A site that mixes a greasy patch, exposed strand backbone and acidic side chains asks a binder to cover nonpolar surface without burying polar groups unpaired. Here that site belongs to a magnesium transporter from Verrucomicrobiota, possibly a single domain of it, and the binder is a nanobody. All structures and binding outcomes below are computed, not measured.

Target sequence: MSLPEDKPHAFVYFITIENASDRTITLLGRKWVIQHADDTHLVVEGDKIVGETPRLPPGEHFSYNSYHVTGVDARAAGCFHGIDELGNKIHVLLAPFDMRVPAT

Starting nanobody: QVQLQESGGGLVQPGGSLRLSCAASGTPISDSTPGWYRQAPGKERELVASISKTIMALYAESVEGRFTISRDNVKNTLYLQMNSLKPEDTAMYYCRDRETGSWGQGTQVTVSS

Folding the sequences together gives this model.
């Protein structure tokens, strides 16, 4: 991966989405907010999750990885949205995580 | 006998807050995937929130941003912090452990002006 001069770090992160409810859910999209230490932010939102709309029976999970390129410390927060088996809209929230640029 | 015991319901004005508790006995809550469900009169019981063993939280869209699910494994208790309550939140609230299938007896939340 070739990185821009002002963004020399790539952070690969691994996401596992677990259905902890007693309802079958179908995940339809995601929204991520990445807040940078320089007070800029990036919003990533759209349909599907890595090209899929996973259907998760109770207790099942879906895993994928992705990455973010930055030159400064960042904090990611995000959610996934979808529907349950009754058609009710649901959100799955992940704990925010940090991407810390190594000391030089 | 009740294996799960809800508490903390009551009558509150719109915009108010309540904190529901679900005390579990016998089985450690850390070994389960507990959640909160609610049922208003004439409606099906619906998912409000659930929390995984890895602290991933699932919320109904209608409560996201207003309700917070949490658990205390030392006290063996599940919580639901309910802020900015609306009349449509009026329901009997139930704690459920997905793995055992157990339900509590419920606690009534009434939001009325």
């Amino acid at each position: 991966m070739s990185l821009p001069e002002d963004k020399p770090h790539a952070f690969v992160y691994f996401i596992t989405i677990e259905n902890a409810s007693d309802r079958t859910i179908t995940l339809l999209g995601r929204k991520w907010v990445i807040q940078h230490a320089d007070d800029t932010h990036l919003v990533v939102e759209g349909d599907k999750i890595v090209g899929e709309t996973p259907r998760l029976p109770p207790g099942e999970h879906f895993s994928y990885n992705s990455y973010h390129v930055t030159g400064v410390d960042a904090r990611a927060a995000g959610c996934f949205h979808g529907i349950d088996e009754l058609g009710n809209k649901i959100h799955v929230l992940l704990a925010p995580f940090d991407m810390r640029v190594p000391a030089t | 006998q009740v294996q799960l015991q809800e508490s903390g319901g009551g009558l509150v004005q719109p915009g108010g807050s309540l904190r529901l508790s679900c005390a579990a006995s016998g089985t450690p809550i850390s070994d389960s995937t507990p959640g909160w469900y609610r049922q208003a009169p004439g409606k099906e019981r619906e998912l409000v929130a659930s929390i995984s063993k890895t602290i991933m939280a699932l919320y109904a869209e209608s409560v996201e941003g207003r309700f917070t699910i949490s658990r205390d494994n030392v006290k063996n208790t599940l919580y639901l912090q309910m802020n900015s309550l609306k009349p449509e939140d009026t329901a009997m609230y139930y704690c459920r452990d997905r793995e055992t299938g157990s339900w509590g007896q419920g606690t009534q939340v009434t939001v009325s002006s």

Numbering is sequential along each chain and follows no antibody scheme. The nanobody's CDR2 and adjoining framework pair with the target's strand from Lys89 to Leu93, while CDR3 and other framework residues meet the target's loop from Ala20 to Arg23. Each step mutates the best design so far and is compared with it.

## Step 1: I51F, S52D, Y59G

In CDR2, Ile51 grazes target Ala20, Ser52 rests against target Glu18, and Tyr59 contacts target Leu93 while pairing its backbone with target His91. Together the mutations are predicted to diminish binding sharply, and they are dropped. No reliable pose emerges. Placing an acid beside Glu18 and making a paired strand more flexible with glycine are both plausible causes.

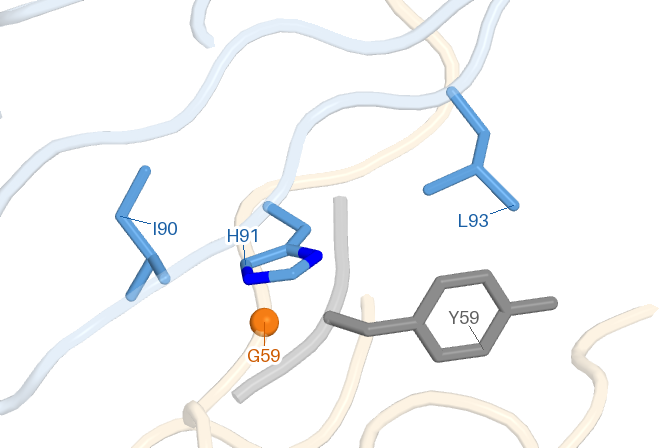
Y59G overlaid on the earlier pose, with the old side chain gray, the new residue orange, and target Ile90, His91 and Leu93 blue. The close-ups each come from a single predicted structure, whose polar contacts are dashed; the discussion ignores those that don't recur across predictions.

## Step 2: M56T

Met56 in CDR2 lies across target Ile17, Val92 and Leu94. Threonine leaves predicted binding about the same and is not kept. The shorter side chain reaches only Leu94, suggesting that methionine's wider nonpolar coverage is dispensable.

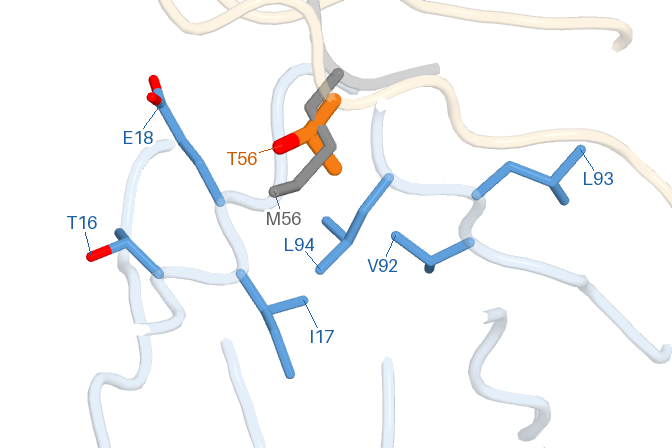
M56T beside target Ile17, Val92 and Leu94.

## Step 3: M56K, A57V, R96L

Met56 covers that nonpolar patch, Ala57 pairs its backbone with target Leu93, and Arg96 in CDR3 forms a salt bridge with target Asp22. This variant is far less likely to bind, by the model, and has no dependable pose. Leucine cannot replace the salt bridge, and lysine brings charge to a greasy surface, so either could contribute.

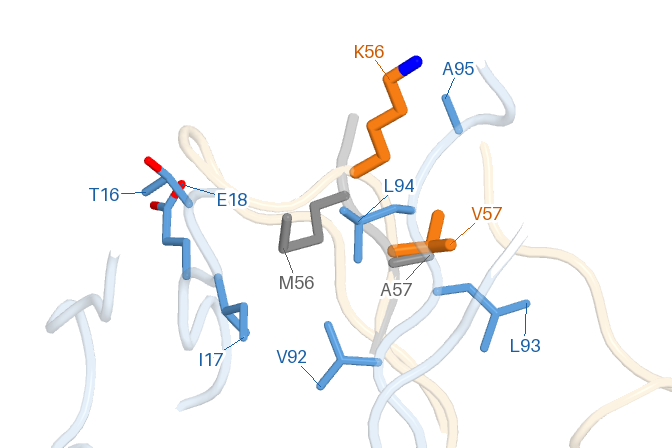
M56K and A57V overlaid on the earlier pose, near target Val92, Leu93 and Leu94.

## Step 4: R98H

Arg98 in CDR3 leans on target Ser21, Asp22 and Pro58. Histidine performs about equally in silico, so arginine stays. The ring still meets Asp22 and Pro58, and binder Ser50 gains a hydrogen bond to the backbone of target Ala20. A long, positively charged side chain seems unnecessary here.

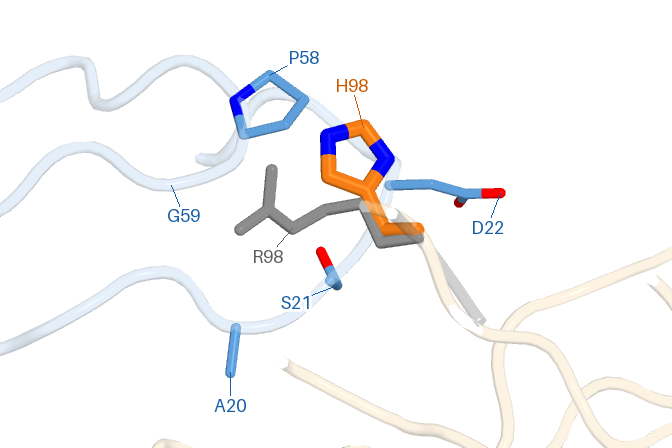
R98H beside target Ser21, Asp22 and Pro58.

## Step 5: S52G

Ser52 sits against target Glu18. Removing its side chain is expected neither to help nor to hurt, and the mutation is set aside. Glycine only brushes target Glu18 and Ala20, but the backbone of binder Lys53 now hydrogen-bonds to Glu18, which may compensate.

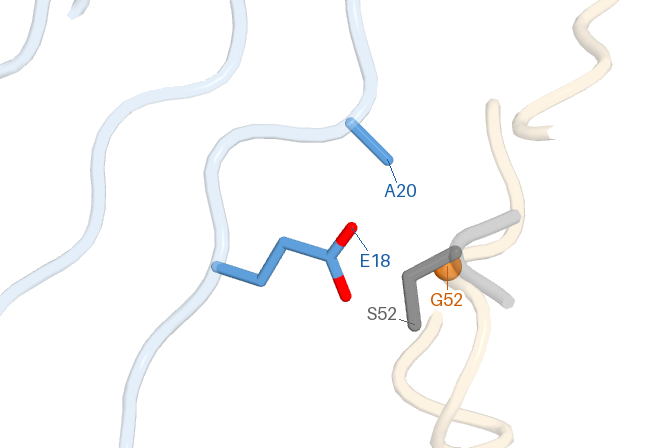
S52G near target Glu18 and Ala20.

## Step 6: T33N, P34I, M56T

In CDR1, Thr33 touches target Ala20 and Pro34 has no consistent partner, while Met56 covers the target's nonpolar patch. Predicted binding hardly moves, and nothing is carried forward. Asn33 keeps the Ala20 contact, Ile34 scarcely reaches that residue, and Thr56 retains only target Leu94. Binder Ser52 and Thr54 gain hydrogen bonds to target Glu18, without evident net benefit.

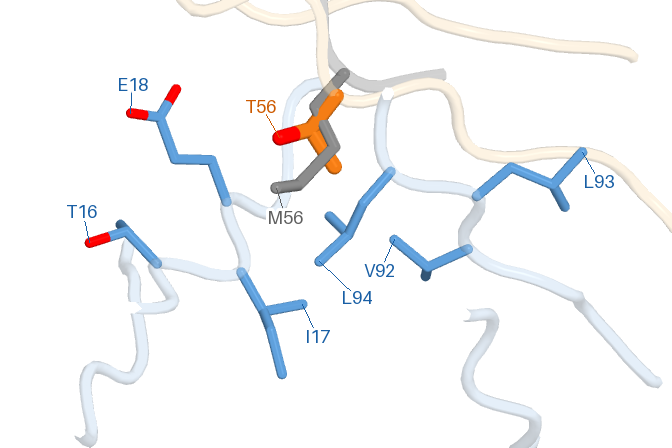
M56T with target Ile17, Glu18 and Leu94.

## Step 7: S52Y, Y59G, R96F

Ser52 adjoins target Glu18, Tyr59 lies along target His91 and Leu93, and Arg96 pairs with the charge of target Asp22. The combination underperforms badly in silico. Its placement is uncertain, so contacts offer no explanation, but it shares Y59G with step 1 and the loss of Arg96 with step 3.

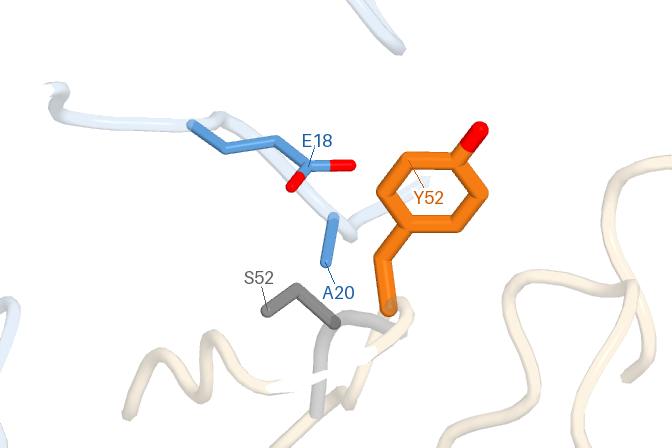
S52Y overlaid on the earlier pose, near target Glu18 and Ala20.

## Step 8: S52Y

Ser52, next to target Glu18, now changes alone. The variant is about as likely to bind, by the model, and serine stays. Tyrosine also rests on Glu18, and binder Ile55 gains a backbone hydrogen bond with target Ala95. Since the ring is tolerated, the loss in step 7 probably involves Y59G, R96F or both.

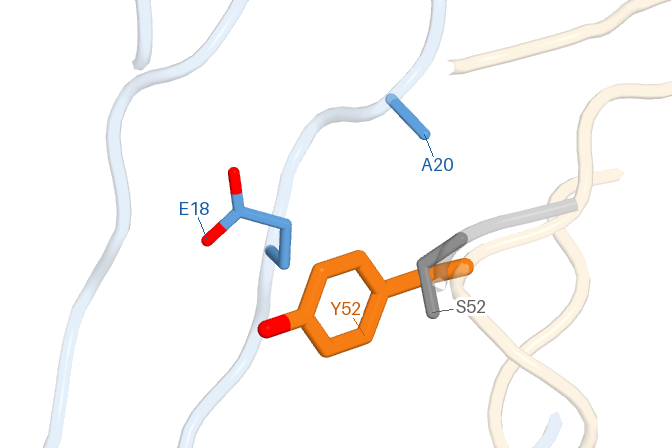
S52Y beside target Glu18 and Ala20.

## Step 9: L58V

Leu58 in CDR2 nestles among target Ile25, Ile90 and Val92. Valine makes little difference to predicted binding and is not adopted. It loses Ile25 but holds Ile90 and Val92, while binder Ser50 gains a hydrogen bond to the backbone of target Ser21. A smaller hydrocarbon appears adequate for this hydrophobic cluster.

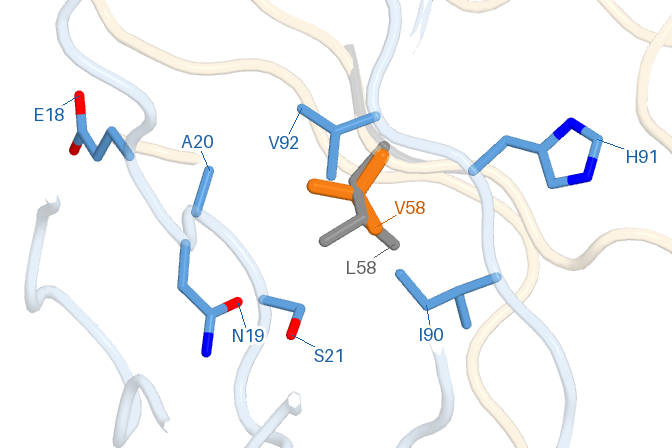
L58V beside target Ile90 and Val92.

## Step 10: T33N, M56I, R98N

Thr33 meets target Ala20, Met56 spans the target's nonpolar patch, and Arg98 touches target Ser21, Asp22 and Pro58. In silico the variant roughly ties with the best design so far, which stands. Asn33 hydrogen-bonds to target Glu18, and Asn98 to the backbone of target Ala20 and Ser21. Losses may offset these gains: Ile56 reaches only target Leu94, and binder Tyr37 gives up its bond to the Asp22 side chain.

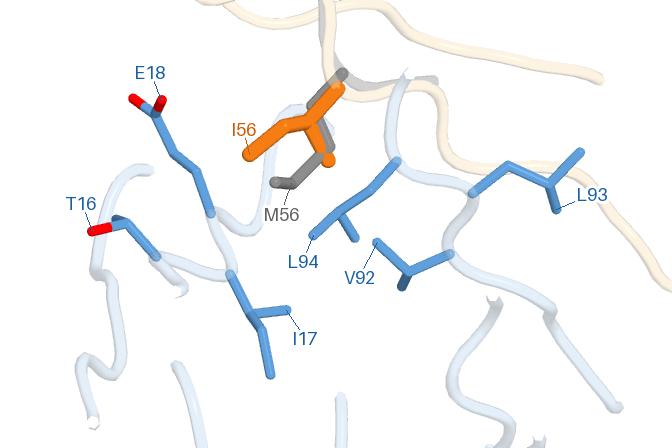
M56I near target Ile17, Val92 and Leu94.

## Step 11: L58E

Glutamate replaces the leucine that contacts target Ile25, Ile90 and Val92. This is expected to hurt severely, and the complex cannot be modelled with confidence. The likely cost is stripping water from a carboxylate among hydrocarbon side chains that cannot stabilize it.

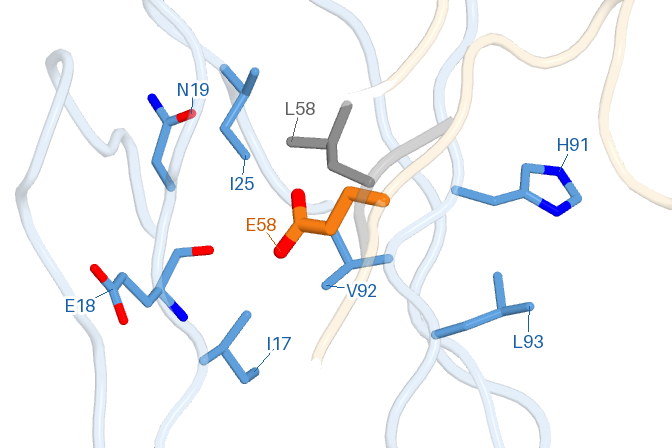
L58E overlaid on the earlier pose, near target Asn19, Ile25 and Val92.

## Step 12: S50N, S52Y, R98W

Ser50 in CDR2 fits against target Ala20 and Ser21, Ser52 against target Glu18, and Arg98 against target Ser21, Asp22 and Pro58. The trio is predicted to diminish binding greatly, leaving no trustworthy pose. Because S52Y alone is tolerated, crowding of the target's loop by Asn50 or Trp98 is plausible, though neither is tested separately.

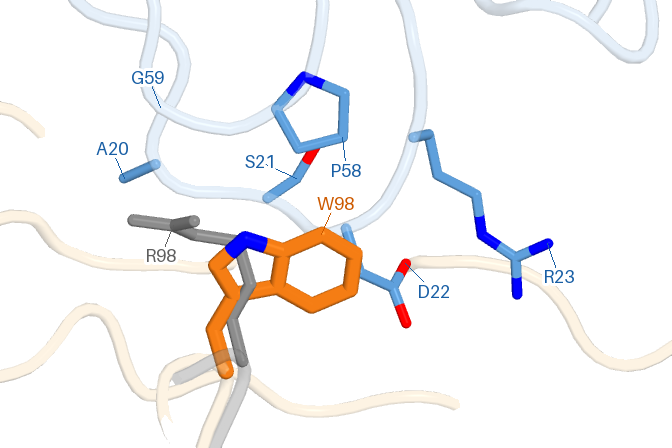
R98W overlaid on the earlier pose, near target Ser21, Asp22 and Pro58.

## Step 13: L58N

Leu58 gives up its place among target Ile25, Ile90 and Val92 to a neutral amide of similar size. By the model, the result is much less likely to bind. No convincing pose is found, but the outcome suggests that polarity is costly here even without a charge.

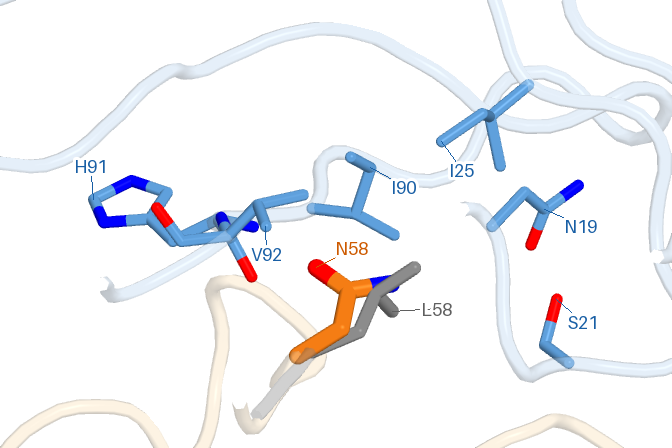
L58N overlaid on the earlier pose, near target Ile25, Ile90 and Val92.

## Step 14: L58R

The same leucine, seated in the target's hydrophobic cluster, becomes a long, positive arginine. This variant underperforms by a wide margin in silico and cannot be placed reliably. With acidic, neutral polar and basic replacements all faring poorly, lost hydrophobic packing is the simplest shared explanation.

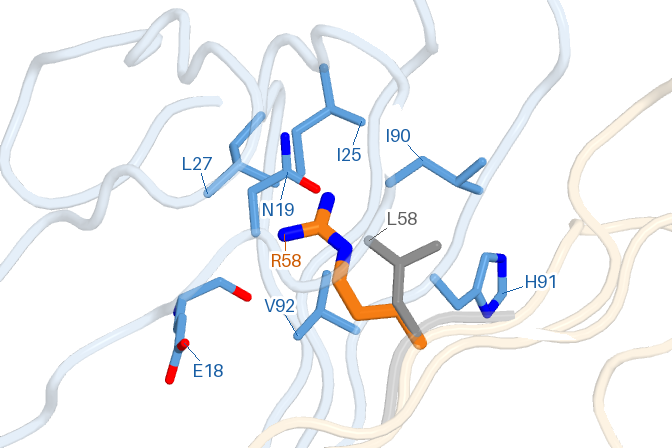
L58R overlaid on the earlier pose, near target Ile25, Leu27, Ile90 and Val92.

## Step 15: L58I

Leu58, in contact with target Ile25, Ile90 and Val92, is exchanged for its isomer. The mutation is predicted to boost binding and is carried forward. Isoleucine keeps Ile90 and Val92 and trades Ile25 for target Asn19. Its branching near the backbone may suit the paired strand. Valine shares that branching without the benefit, so the extra carbon probably matters too.

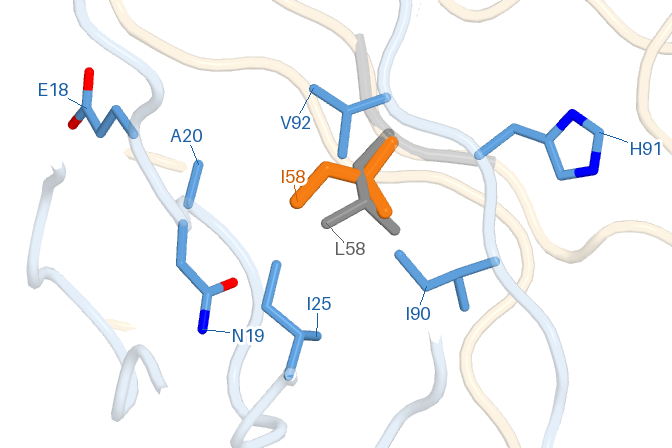
L58I among target Asn19, Ile25, Ile90 and Val92.

## Step 16: I51M

In the design now carrying L58I, Ile51 makes only glancing contact with target Ala20. Methionine has no clear effect on predicted binding and is not retained. It touches Ala20 just as faintly, consistent with a position that contributes little to the interface.

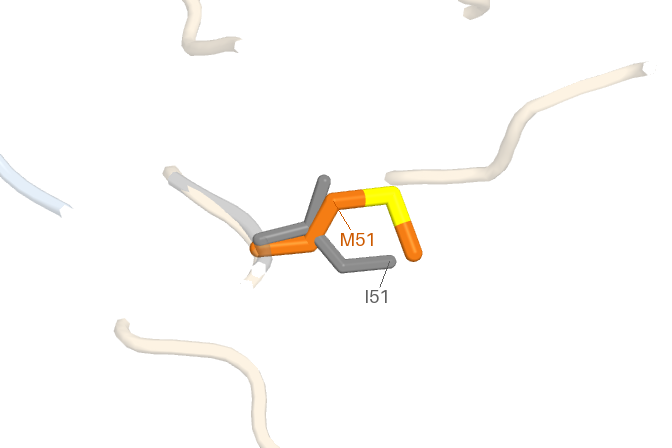
I51M, with no target residue near enough to be drawn.

## Step 17: S52E

Ser52, which borders target Glu18, becomes glutamate. The change is expected to hurt and is discarded. Glu52 contacts target Glu18 and Ala20, bringing two negative charges close together. Repulsion is a likelier cause than size, since both glycine and tyrosine are tolerated in earlier steps. It may also contribute to the outcome of step 1, which includes S52D.

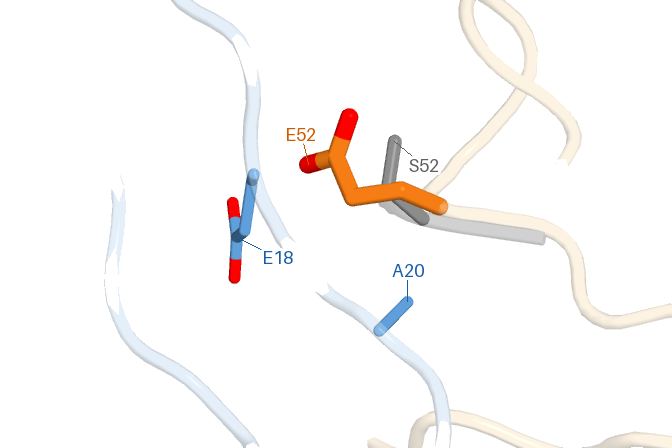
S52E beside target Glu18 and Ala20.

## Step 18: K53P, M56T, A57L

Within CDR2, Lys53 skims target Glu18, Met56 covers target Thr16, Ile17, Val92 and Leu94, and Ala57 pairs with the backbone of target Leu93. This variant outperforms the best design so far in silico, and all three mutations are kept.

Pro53 remains peripheral, Thr56 touches Glu18 and Leu94, and Leu57 preserves the backbone bond. Binder Ser52 and Thr54 now hydrogen-bond to Glu18, but those bonds also appear in step 6 without a gain, and M56T alone is neutral in step 2. Proline may stiffen the loop, or leucine may favor the strand, but no single mutation can be credited.

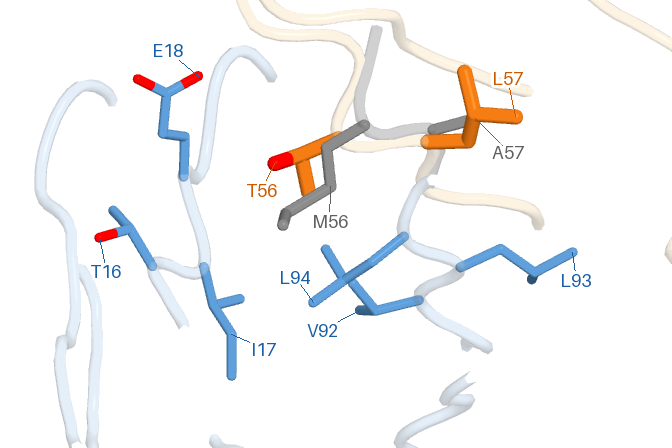
M56T and A57L beside target Glu18, Leu93 and Leu94.

## Step 19: T33N, L57Q, R98N

Thr33 touches target Ala20, and Leu57 pairs with target Leu93. Arg98 now hydrogen-bonds to the Ala20 backbone as well as contacting target Ser21, Asp22 and Pro58. The mutations are predicted to diminish binding and are dropped. Both hydrogen bonds survive, but Asn98 loses Ser21 and Pro58, and binder Thr56 leaves target Glu18. T33N and R98N are tolerated in step 10, which casts suspicion on L57Q, although the backgrounds differ.

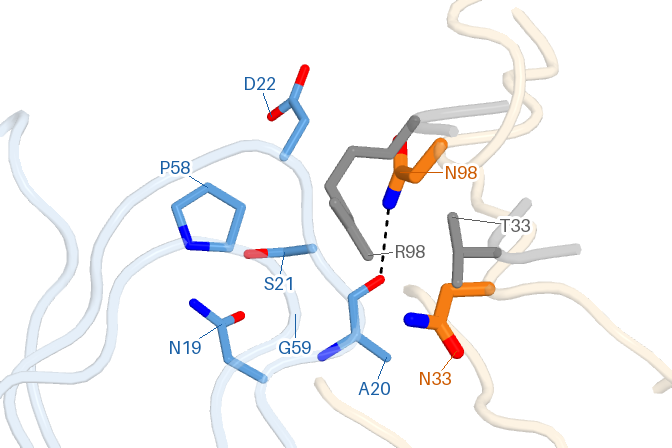
R98N and T33N near target Ala20, Ser21, Asp22 and Pro58.

## What this target wants

The best design overall comes from step 18 and carries K53P, M56T, A57L and L58I. By the model, it is far more likely to bind than the starting nanobody, and its interface is predicted with confidence.

Final nanobody: QVQLQESGGGLVQPGGSLRLSCAASGTPISDSTPGWYRQAPGKERELVASISPTITLIYAESVEGRFTISRDNVKNTLYLQMNSLKPEDTAMYYCRDRETGSWGQGTQVTVSS

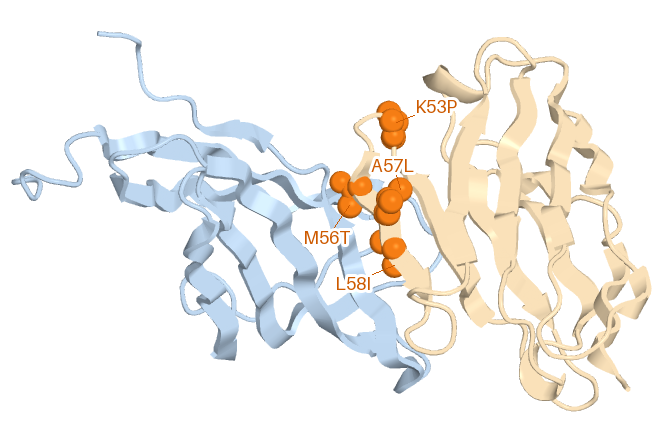
The final complex, with the target pale blue, the binder pale orange and side chains that differ from the start as orange spheres.

The predictions favor a binder strand whose positions 57, 59 and 61 pair with the backbone of target Leu93, His91 and Lys89. Within that strand, position 58 shows the clearest preference: an aliphatic side chain against target Ile90 and Val92, with isoleucine ahead of leucine and valine. Around target Glu18, the favored design offers hydroxyl groups from Ser52 and Thr54, with Pro53, Thr56 and Leu57 supported only as a set. At target Asp22, it keeps the hydrogen bonds of Tyr37 and the salt bridge of Arg96. Binder positions 51, 56 and 98 tolerate some variation.

The predictions argue against polar or charged residues at binder position 58 and against an acid at 52. Glycine at 59 and hydrophobic replacements for Arg96 also look risky, though that evidence comes only from combined mutations.